Nanobody replacements against a PTS EIIA component

The target is the PTS system oligo-beta-mannoside-specific EIIA component from the Terrabacteria group.

Target sequence: MGELERVAFQIIAAVGEARSCYVEAIHAAKEHDFGRAQELMDKGEQEFYRGHDAHTGLIQREAGGDPIAMNLMLAHAEDQLMSAETFRAVAVELIDMCKCLPEA

Starting nanobody, numbered sequentially along the chain: DVQLVESGGGSVQAGGSLRLSCAASGKNFSIILSGWFRQAPGKEREGVAAGFWAVGKTYYADSVKGRFTVSLDNAENTVYLQMNSLKPEDTALYYCAAEMTVTTSSGIPLNLNYWGQGTQVTVSS

This is the structural model for those sequences.
Amino acid sequence: MGELERVAFQIIAAVGEARSCYVEAIHAAKEHDFGRAQELMDKGEQEFYRGHDAHTGLIQREAGGDPIAMNLMLAHAEDQLMSAETFRAVAVELIDMCKCLPEA
Amino acid sequence: DVQLVESGGGSVQAGGSLRLSCAASGKNFSIILSGWFRQAPGKEREGVAAGFWAVGKTYYADSVKGRFTVSLDNAENTVYLQMNSLKPEDTALYYCAAEMTVTTSSGIPLNLNYWGQGTQVTVSS
């Protein structure tokens, strides 16, 4: 007990950090600070893959015939991973859009 | 805007106790899930203790169960880690991490995650 939740916490913290970076990258792009936006996107990418790697370990465990008992914390880890993945894609598009707009 | 600030680290002999604090400062927010990670030199950062406060559950790494307790003071927006029966292998830089609901400039609530800068805990034999 607790080991699966520890992995879930690791996932949540990592992909949550990634999502926070992506949100801040969008903010930087709105201010036309594209250097800062790229730094934040790069940092977010590193954190996202840390969480993704931990999640892959859970998938491999279940695929190997060791089913994982779901609880609310594990479900939360799944929803935060999906949220971060979506924010990454949206942030890329929004930053590109900001580059096409004239500076005010 | 929101910042997490750890305090309470220091040096202690094996068998001793320390209490780490993680104070959240900034605008109005709610702490949903928070906890502590640690990183010893040359090792990867590992999760130590977490609280899923909305559910009222706490979780611990096997290496600290029965010795460490994580708690939240909602009134002070402060997460604590009570560390008892400390061992030299507990020596590490301890970070708090929190998932919070914050309100964006558009007034929409959004869940964001924050990390502190870390506080050193050194346990001598």

All structures and outcomes here are computed predictions, and binding has not been measured.

1. The replacement N113W, in the binder's CDR3, is strongly favored by the calculation over the starting design. N113 rests against target G16 and makes a backbone hydrogen bond to target S20. Tryptophan keeps both and also covers target I12, A13 and E17, while binder G47 gains a backbone hydrogen bond to target Q10. The small A13 and G16 probably leave room on the target helix for a broad ring. This design becomes the reference.

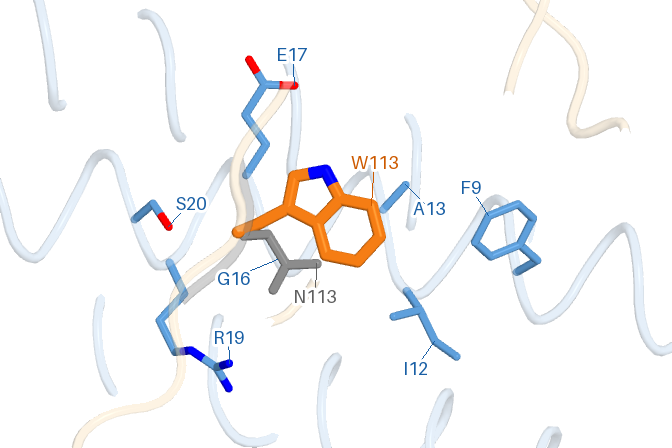
N113W beside target I12, A13, G16, E17 and S20, with the old side chain gray, the new one orange and target residues blue. Dashes in these pictures mark polar contacts in a single prediction; the text goes by what most predictions agree on, which may be fewer bonds.

2. With T58N in CDR2, the design is about as likely to bind as the reference, by the model. Neither side chain makes a lasting contact with the target, and the replacement is not kept.

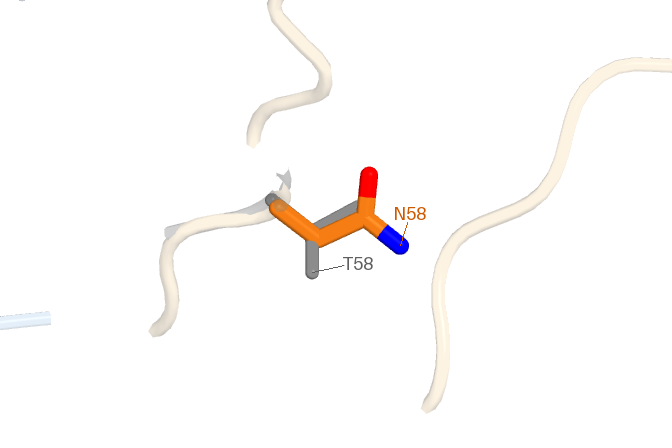
T58N, with no target residue near enough to be drawn.

3. F52R, L112H and W113D together are expected to give a much weaker binder. In the reference, F52 lies against target M73 and H76, L112 against target S20 and V23, and W113 along the helix. The variant cannot be placed reliably, so its contacts are unknown. Making three hydrophobic contact residues polar or charged is a plausible cause.

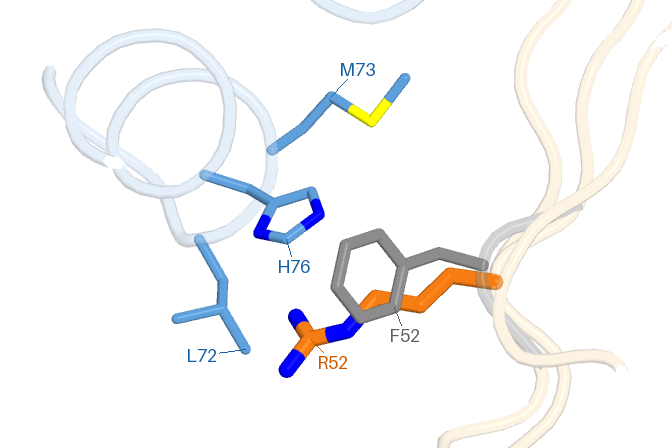
F52R laid onto the reference pose, near target L72, M73 and H76.

4. The combination of F52M, L110D and L112I is disfavored by the calculation. M52 touches target L72 and M73 but no longer H76. D110 trades packing against target V23 and F87 for a salt bridge to R19, and I112 loses the hold on target S20 and V23. Binder L33 picks up target I12, while W113 loses target E17. The salt bridge apparently does not repay the lost packing.

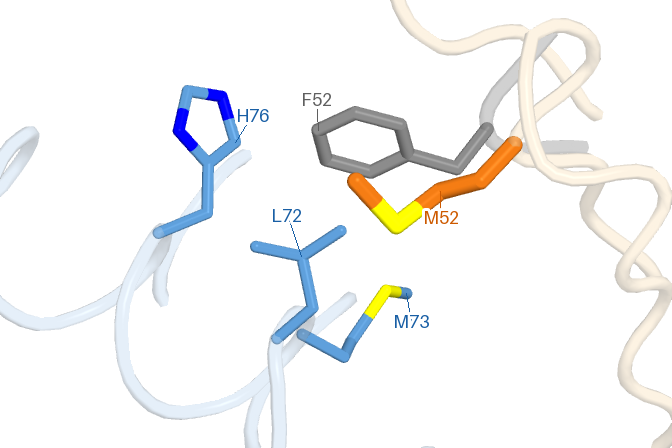
F52M with target L72, M73 and H76.

5. N111M is expected to leave binding strength about the same. Methionine preserves the backbone hydrogen bond to target R19 and adds packing against that residue, which seems to be worth little by itself. The reference is unchanged.

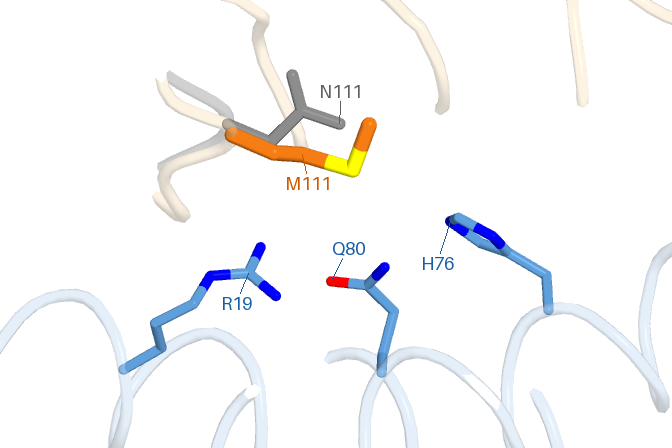
N111M with target R19, H76 and Q80.

6. A design carrying A50L, F52V and W113F is far less likely to bind, by the model. L50 reaches target M73 as well as F9, but the short V52 has no stable contact and F113 misses target E17. Binder L33, G47 and V55 also lose target M73, Q10 and L72, respectively. Shrinking two aromatic residues may explain the result, though no replacement is isolated.

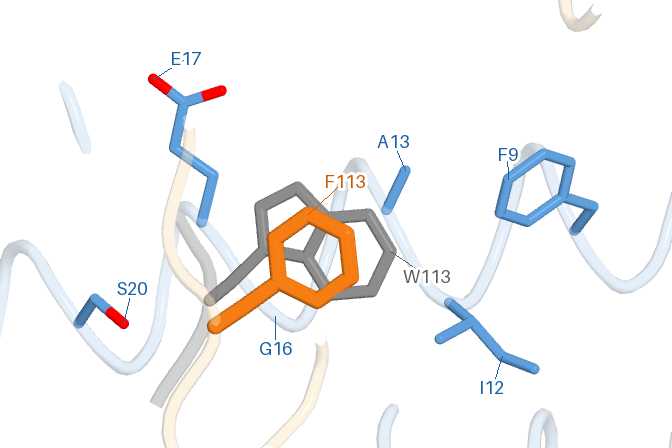
W113F with target I12, A13, G16, E17 and S20.

7. F52I, N111Y and L112V are, as a set, strongly disfavored by the calculation. I52 contacts target L72 and M73, leaving target H76 to binder Y111, and V112 only grazes target R19 and S20. The backbone hydrogen bonds to target Q10 and S20 disappear, as does the contact of binder L33 with target M73. The smaller, beta-branched side chains may seat the binder less well.

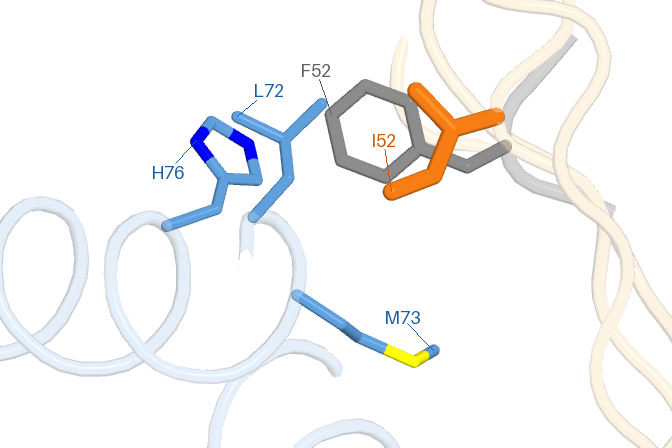
F52I with target L72, M73 and H76.

8. E99R alone is expected to make a much weaker binder. E99, in CDR3, both packs against target H76 and hydrogen-bonds to it, whereas the arginine variant has no dependable bound arrangement. A longer, positive side chain probably suits neither that histidine nor the nearby target R19.

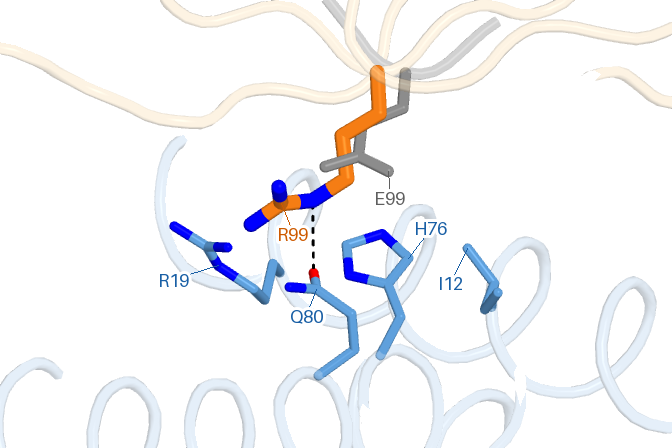
E99R with target I12, R19, H76 and Q80.

9. The single replacement F52N leaves the design far less likely to bind, by the model. Asparagine loses the ring's contacts with target M73 and H76 and forms no steady ones of its own. Binder L33 gains target I12, but G47 loses its bond to target Q10. This points to a need for a large nonpolar side chain at position 52.

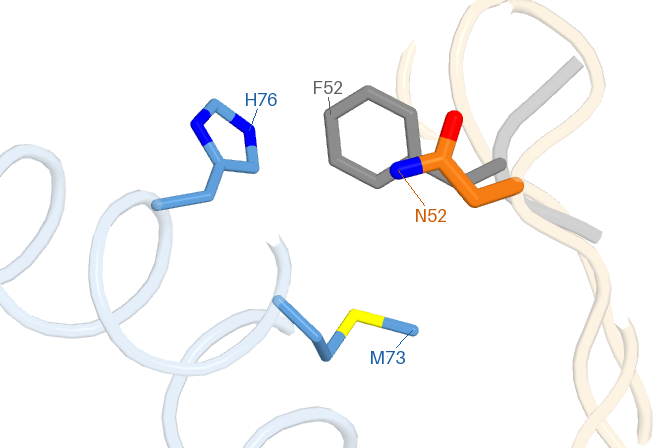
F52N with target M73 and H76.

10. G35T, Y59R and L112N are heavily disfavored by the calculation. In the reference, G35 just brushes target F9, Y59 lies on target E5 and M73, and L112 meets target S20 and V23. The variant's placement is uncertain, so crowding at 35 and lost packing at 59 and 112 are only possible explanations.

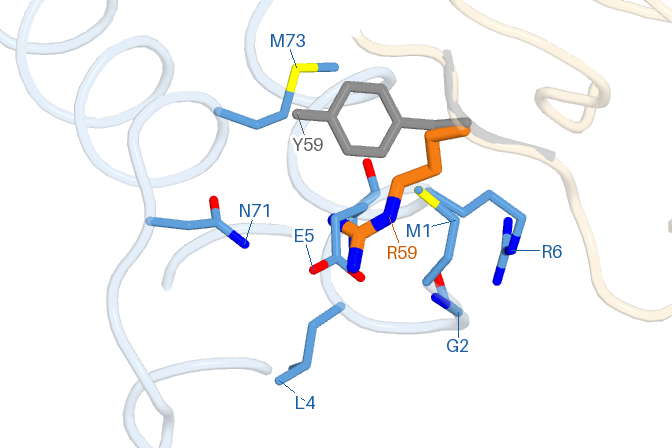
Y59R laid onto the reference pose, near target E5, R6 and M73.

11. Combining Y59F, E99V and N111D gives what is expected to be a far weaker binder. No trustworthy complex emerges. Valine cannot reproduce the hydrogen bond from E99 to target H76, making it a suspect in light of trial 8, but the effects of the other two replacements cannot be separated.

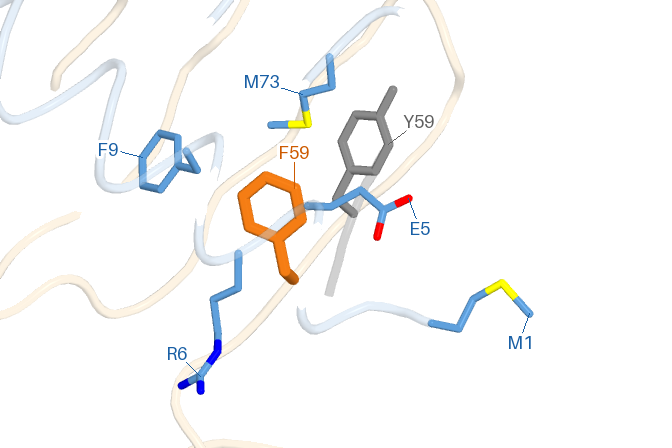
Y59F with target E5, R6, F9 and M73.

12. With T101I, S106G and W113F, the design is less likely to bind, by the model. Positions 101 and 106 have no persistent target contact before or after. As in trial 6, F113 retains target I12, A13, G16 and S20 but loses E17, and the bond from binder G47 to target Q10 goes too. The smaller ring is the likeliest cause.

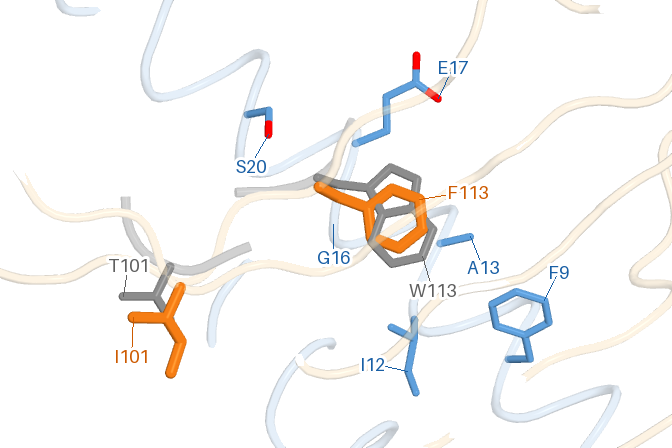
W113F and T101I, with target I12, A13, G16, E17 and S20.

13. Y59F, E99G and L112F together are strongly disfavored by the calculation. Glycine removes the side chain that engages target H76, and F112 adds bulk where leucine meets target S20 and V23. Either could matter, as could the lost hydroxyl at 59, but the predicted complex is too uncertain to tell.

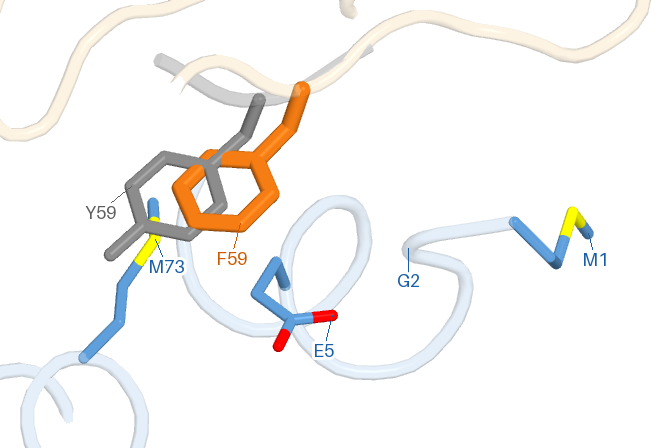
Y59F with target M1, G2, E5 and M73.

14. G35F, Y59N and L112I make the design much less likely to bind, by the model. Again there is no reliable placement to read contacts from. F35 may crowd target F9, N59 lacks the ring that lies on target E5 and M73, and I112 makes no stable contact in trial 4.

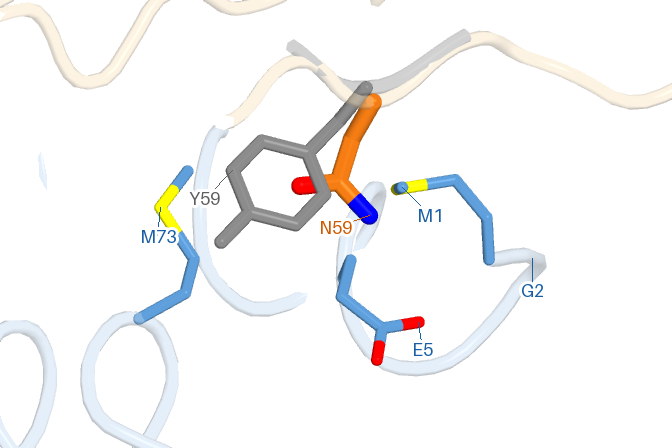
Y59N laid onto the reference pose, near target M1, G2, E5 and M73.

15. T101I, I108G and N111D are expected to yield a stronger binder. Positions 101 and 108 stay out of steady contact. D111 keeps the backbone hydrogen bond to target R19, adds packing and a salt bridge there, and hydrogen-bonds to target Q80. Binder E99 also bonds to Q80, while F52 loses target M73. Since packing alone does little in trial 5, the negative charge is the probable source of the gain; in trial 11, E99V may mask it. All three replacements enter the reference.

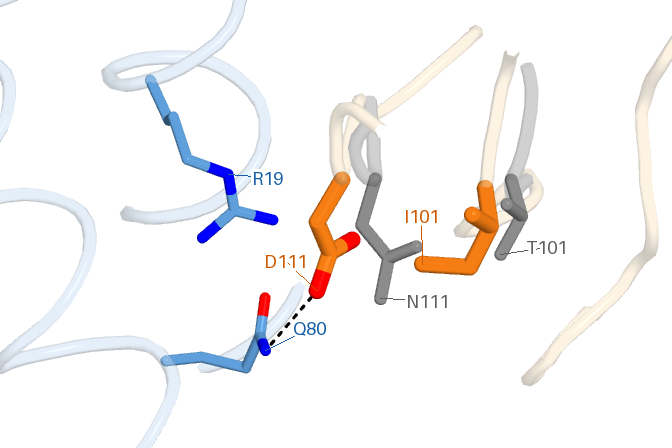
N111D and T101I, with target R19 and Q80.

16. The set I32L, L33I and D111R is sharply disfavored by the calculation. Position 32 still only skims target H76, and I33 adds H76 to its contacts with target F9 and M73. R111 retains just the backbone bond to target R19, putting like charges where the salt bridge was, which probably accounts for much of the loss. Both bonds to target Q80 vanish, and binder F52 exchanges target H76 for M73.

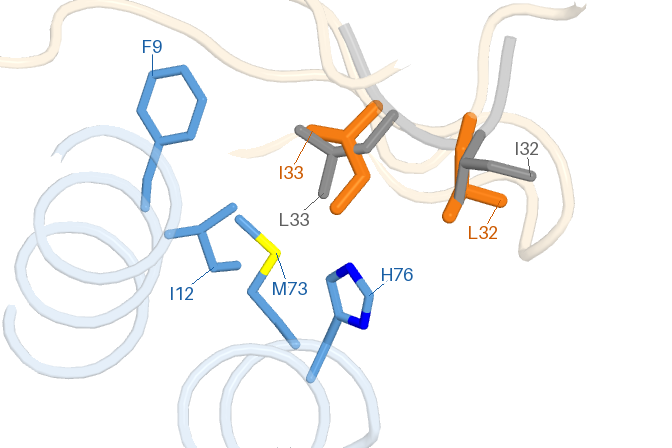
L33I and I32L, with target F9, I12, M73 and H76.

17. With A54S, T58N and L110F, the design is more likely to bind, by the model. Positions 54 and 58 make no lasting contact either way. L110 touches only target F87 in the current reference, whereas F110 spans target V23, H27 and F87, suggesting that the ring fills this patch better. Binder L33, F52 and A61 gain target I12, M73 and R6, respectively, while V55 and Y59 lose target L72 and M1. All three replacements are carried forward.

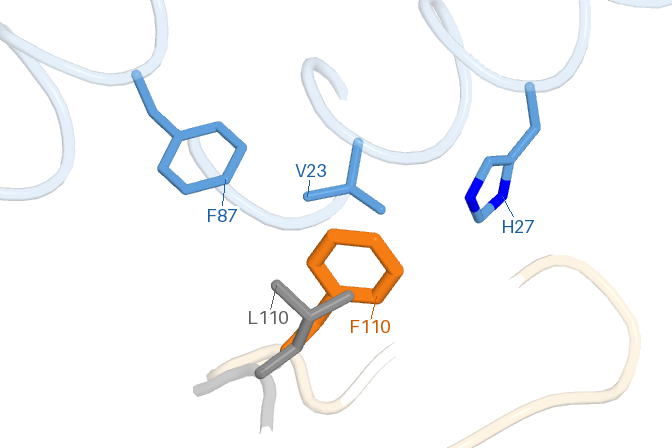
L110F with target V23, H27 and F87.

18. F52Q, E99F and L112N are expected to produce a much weaker binder. They remove the ring lying on target L72, M73 and H76, the carboxylate bonded to target H76 and Q80, and the leucine against target S20 and V23. The model finds no convincing complex, and any of these losses may contribute.

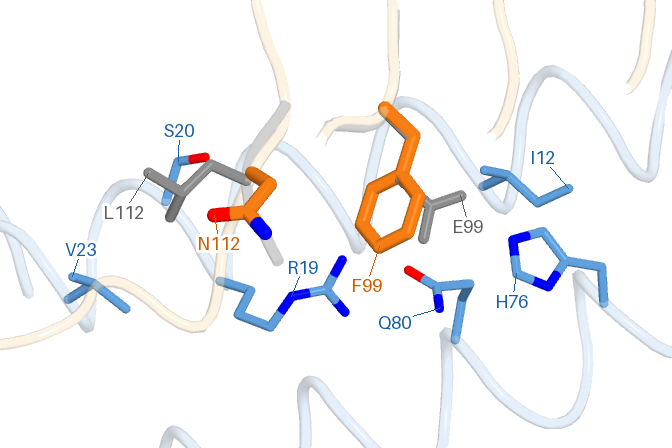
E99F and L112N laid onto the reference pose, near target S20, V23, H76 and Q80.

The best design overall comes from trial 17 and carries A54S, T58N, T101I, I108G, L110F, N111D and W113 in place of N113. Its interface is confidently predicted, and it is expected to be a much stronger binder than the start.

Final sequence: DVQLVESGGGSVQAGGSLRLSCAASGKNFSIILSGWFRQAPGKEREGVAAGFWSVGKNYYADSVKGRFTVSLDNAENTVYLQMNSLKPEDTALYYCAAEMIVTTSSGGPFDLWYWGQGTQVTVSS

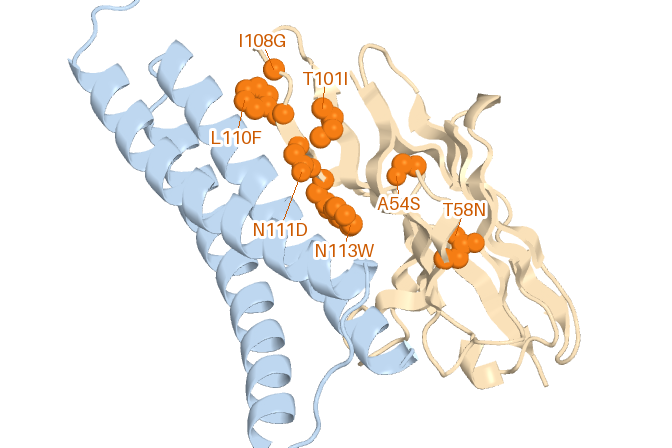
The final complex, with the target pale blue, the binder pale orange and side chains that differ from the start as orange spheres.

Against this target, the predictions favor a CDR3 that lays large hydrophobic side chains on the helices: W113 over target I12, A13, G16 and E17, L112 on target S20 and V23, and F110 on target V23, H27 and F87. They also favor acidic residues at binder 99 and 111, facing target H76, Q80 and R19. In CDR2, F52 covers target L72, M73 and H76, while binder L33, F37, A50, Y59 and W115 supply surrounding packing. Support is clearest for W113, E99 and F52, each tested alone; the other preferences are inferred from combined replacements or contacts.

The predictions argue against positive charge at 99 or 111, smaller or polar side chains at 52 and 113, and replacing L112, although that position only ever changes alongside others. The replacements kept at 54, 58, 101 and 108 make no steady target contact and have no demonstrated benefit of their own.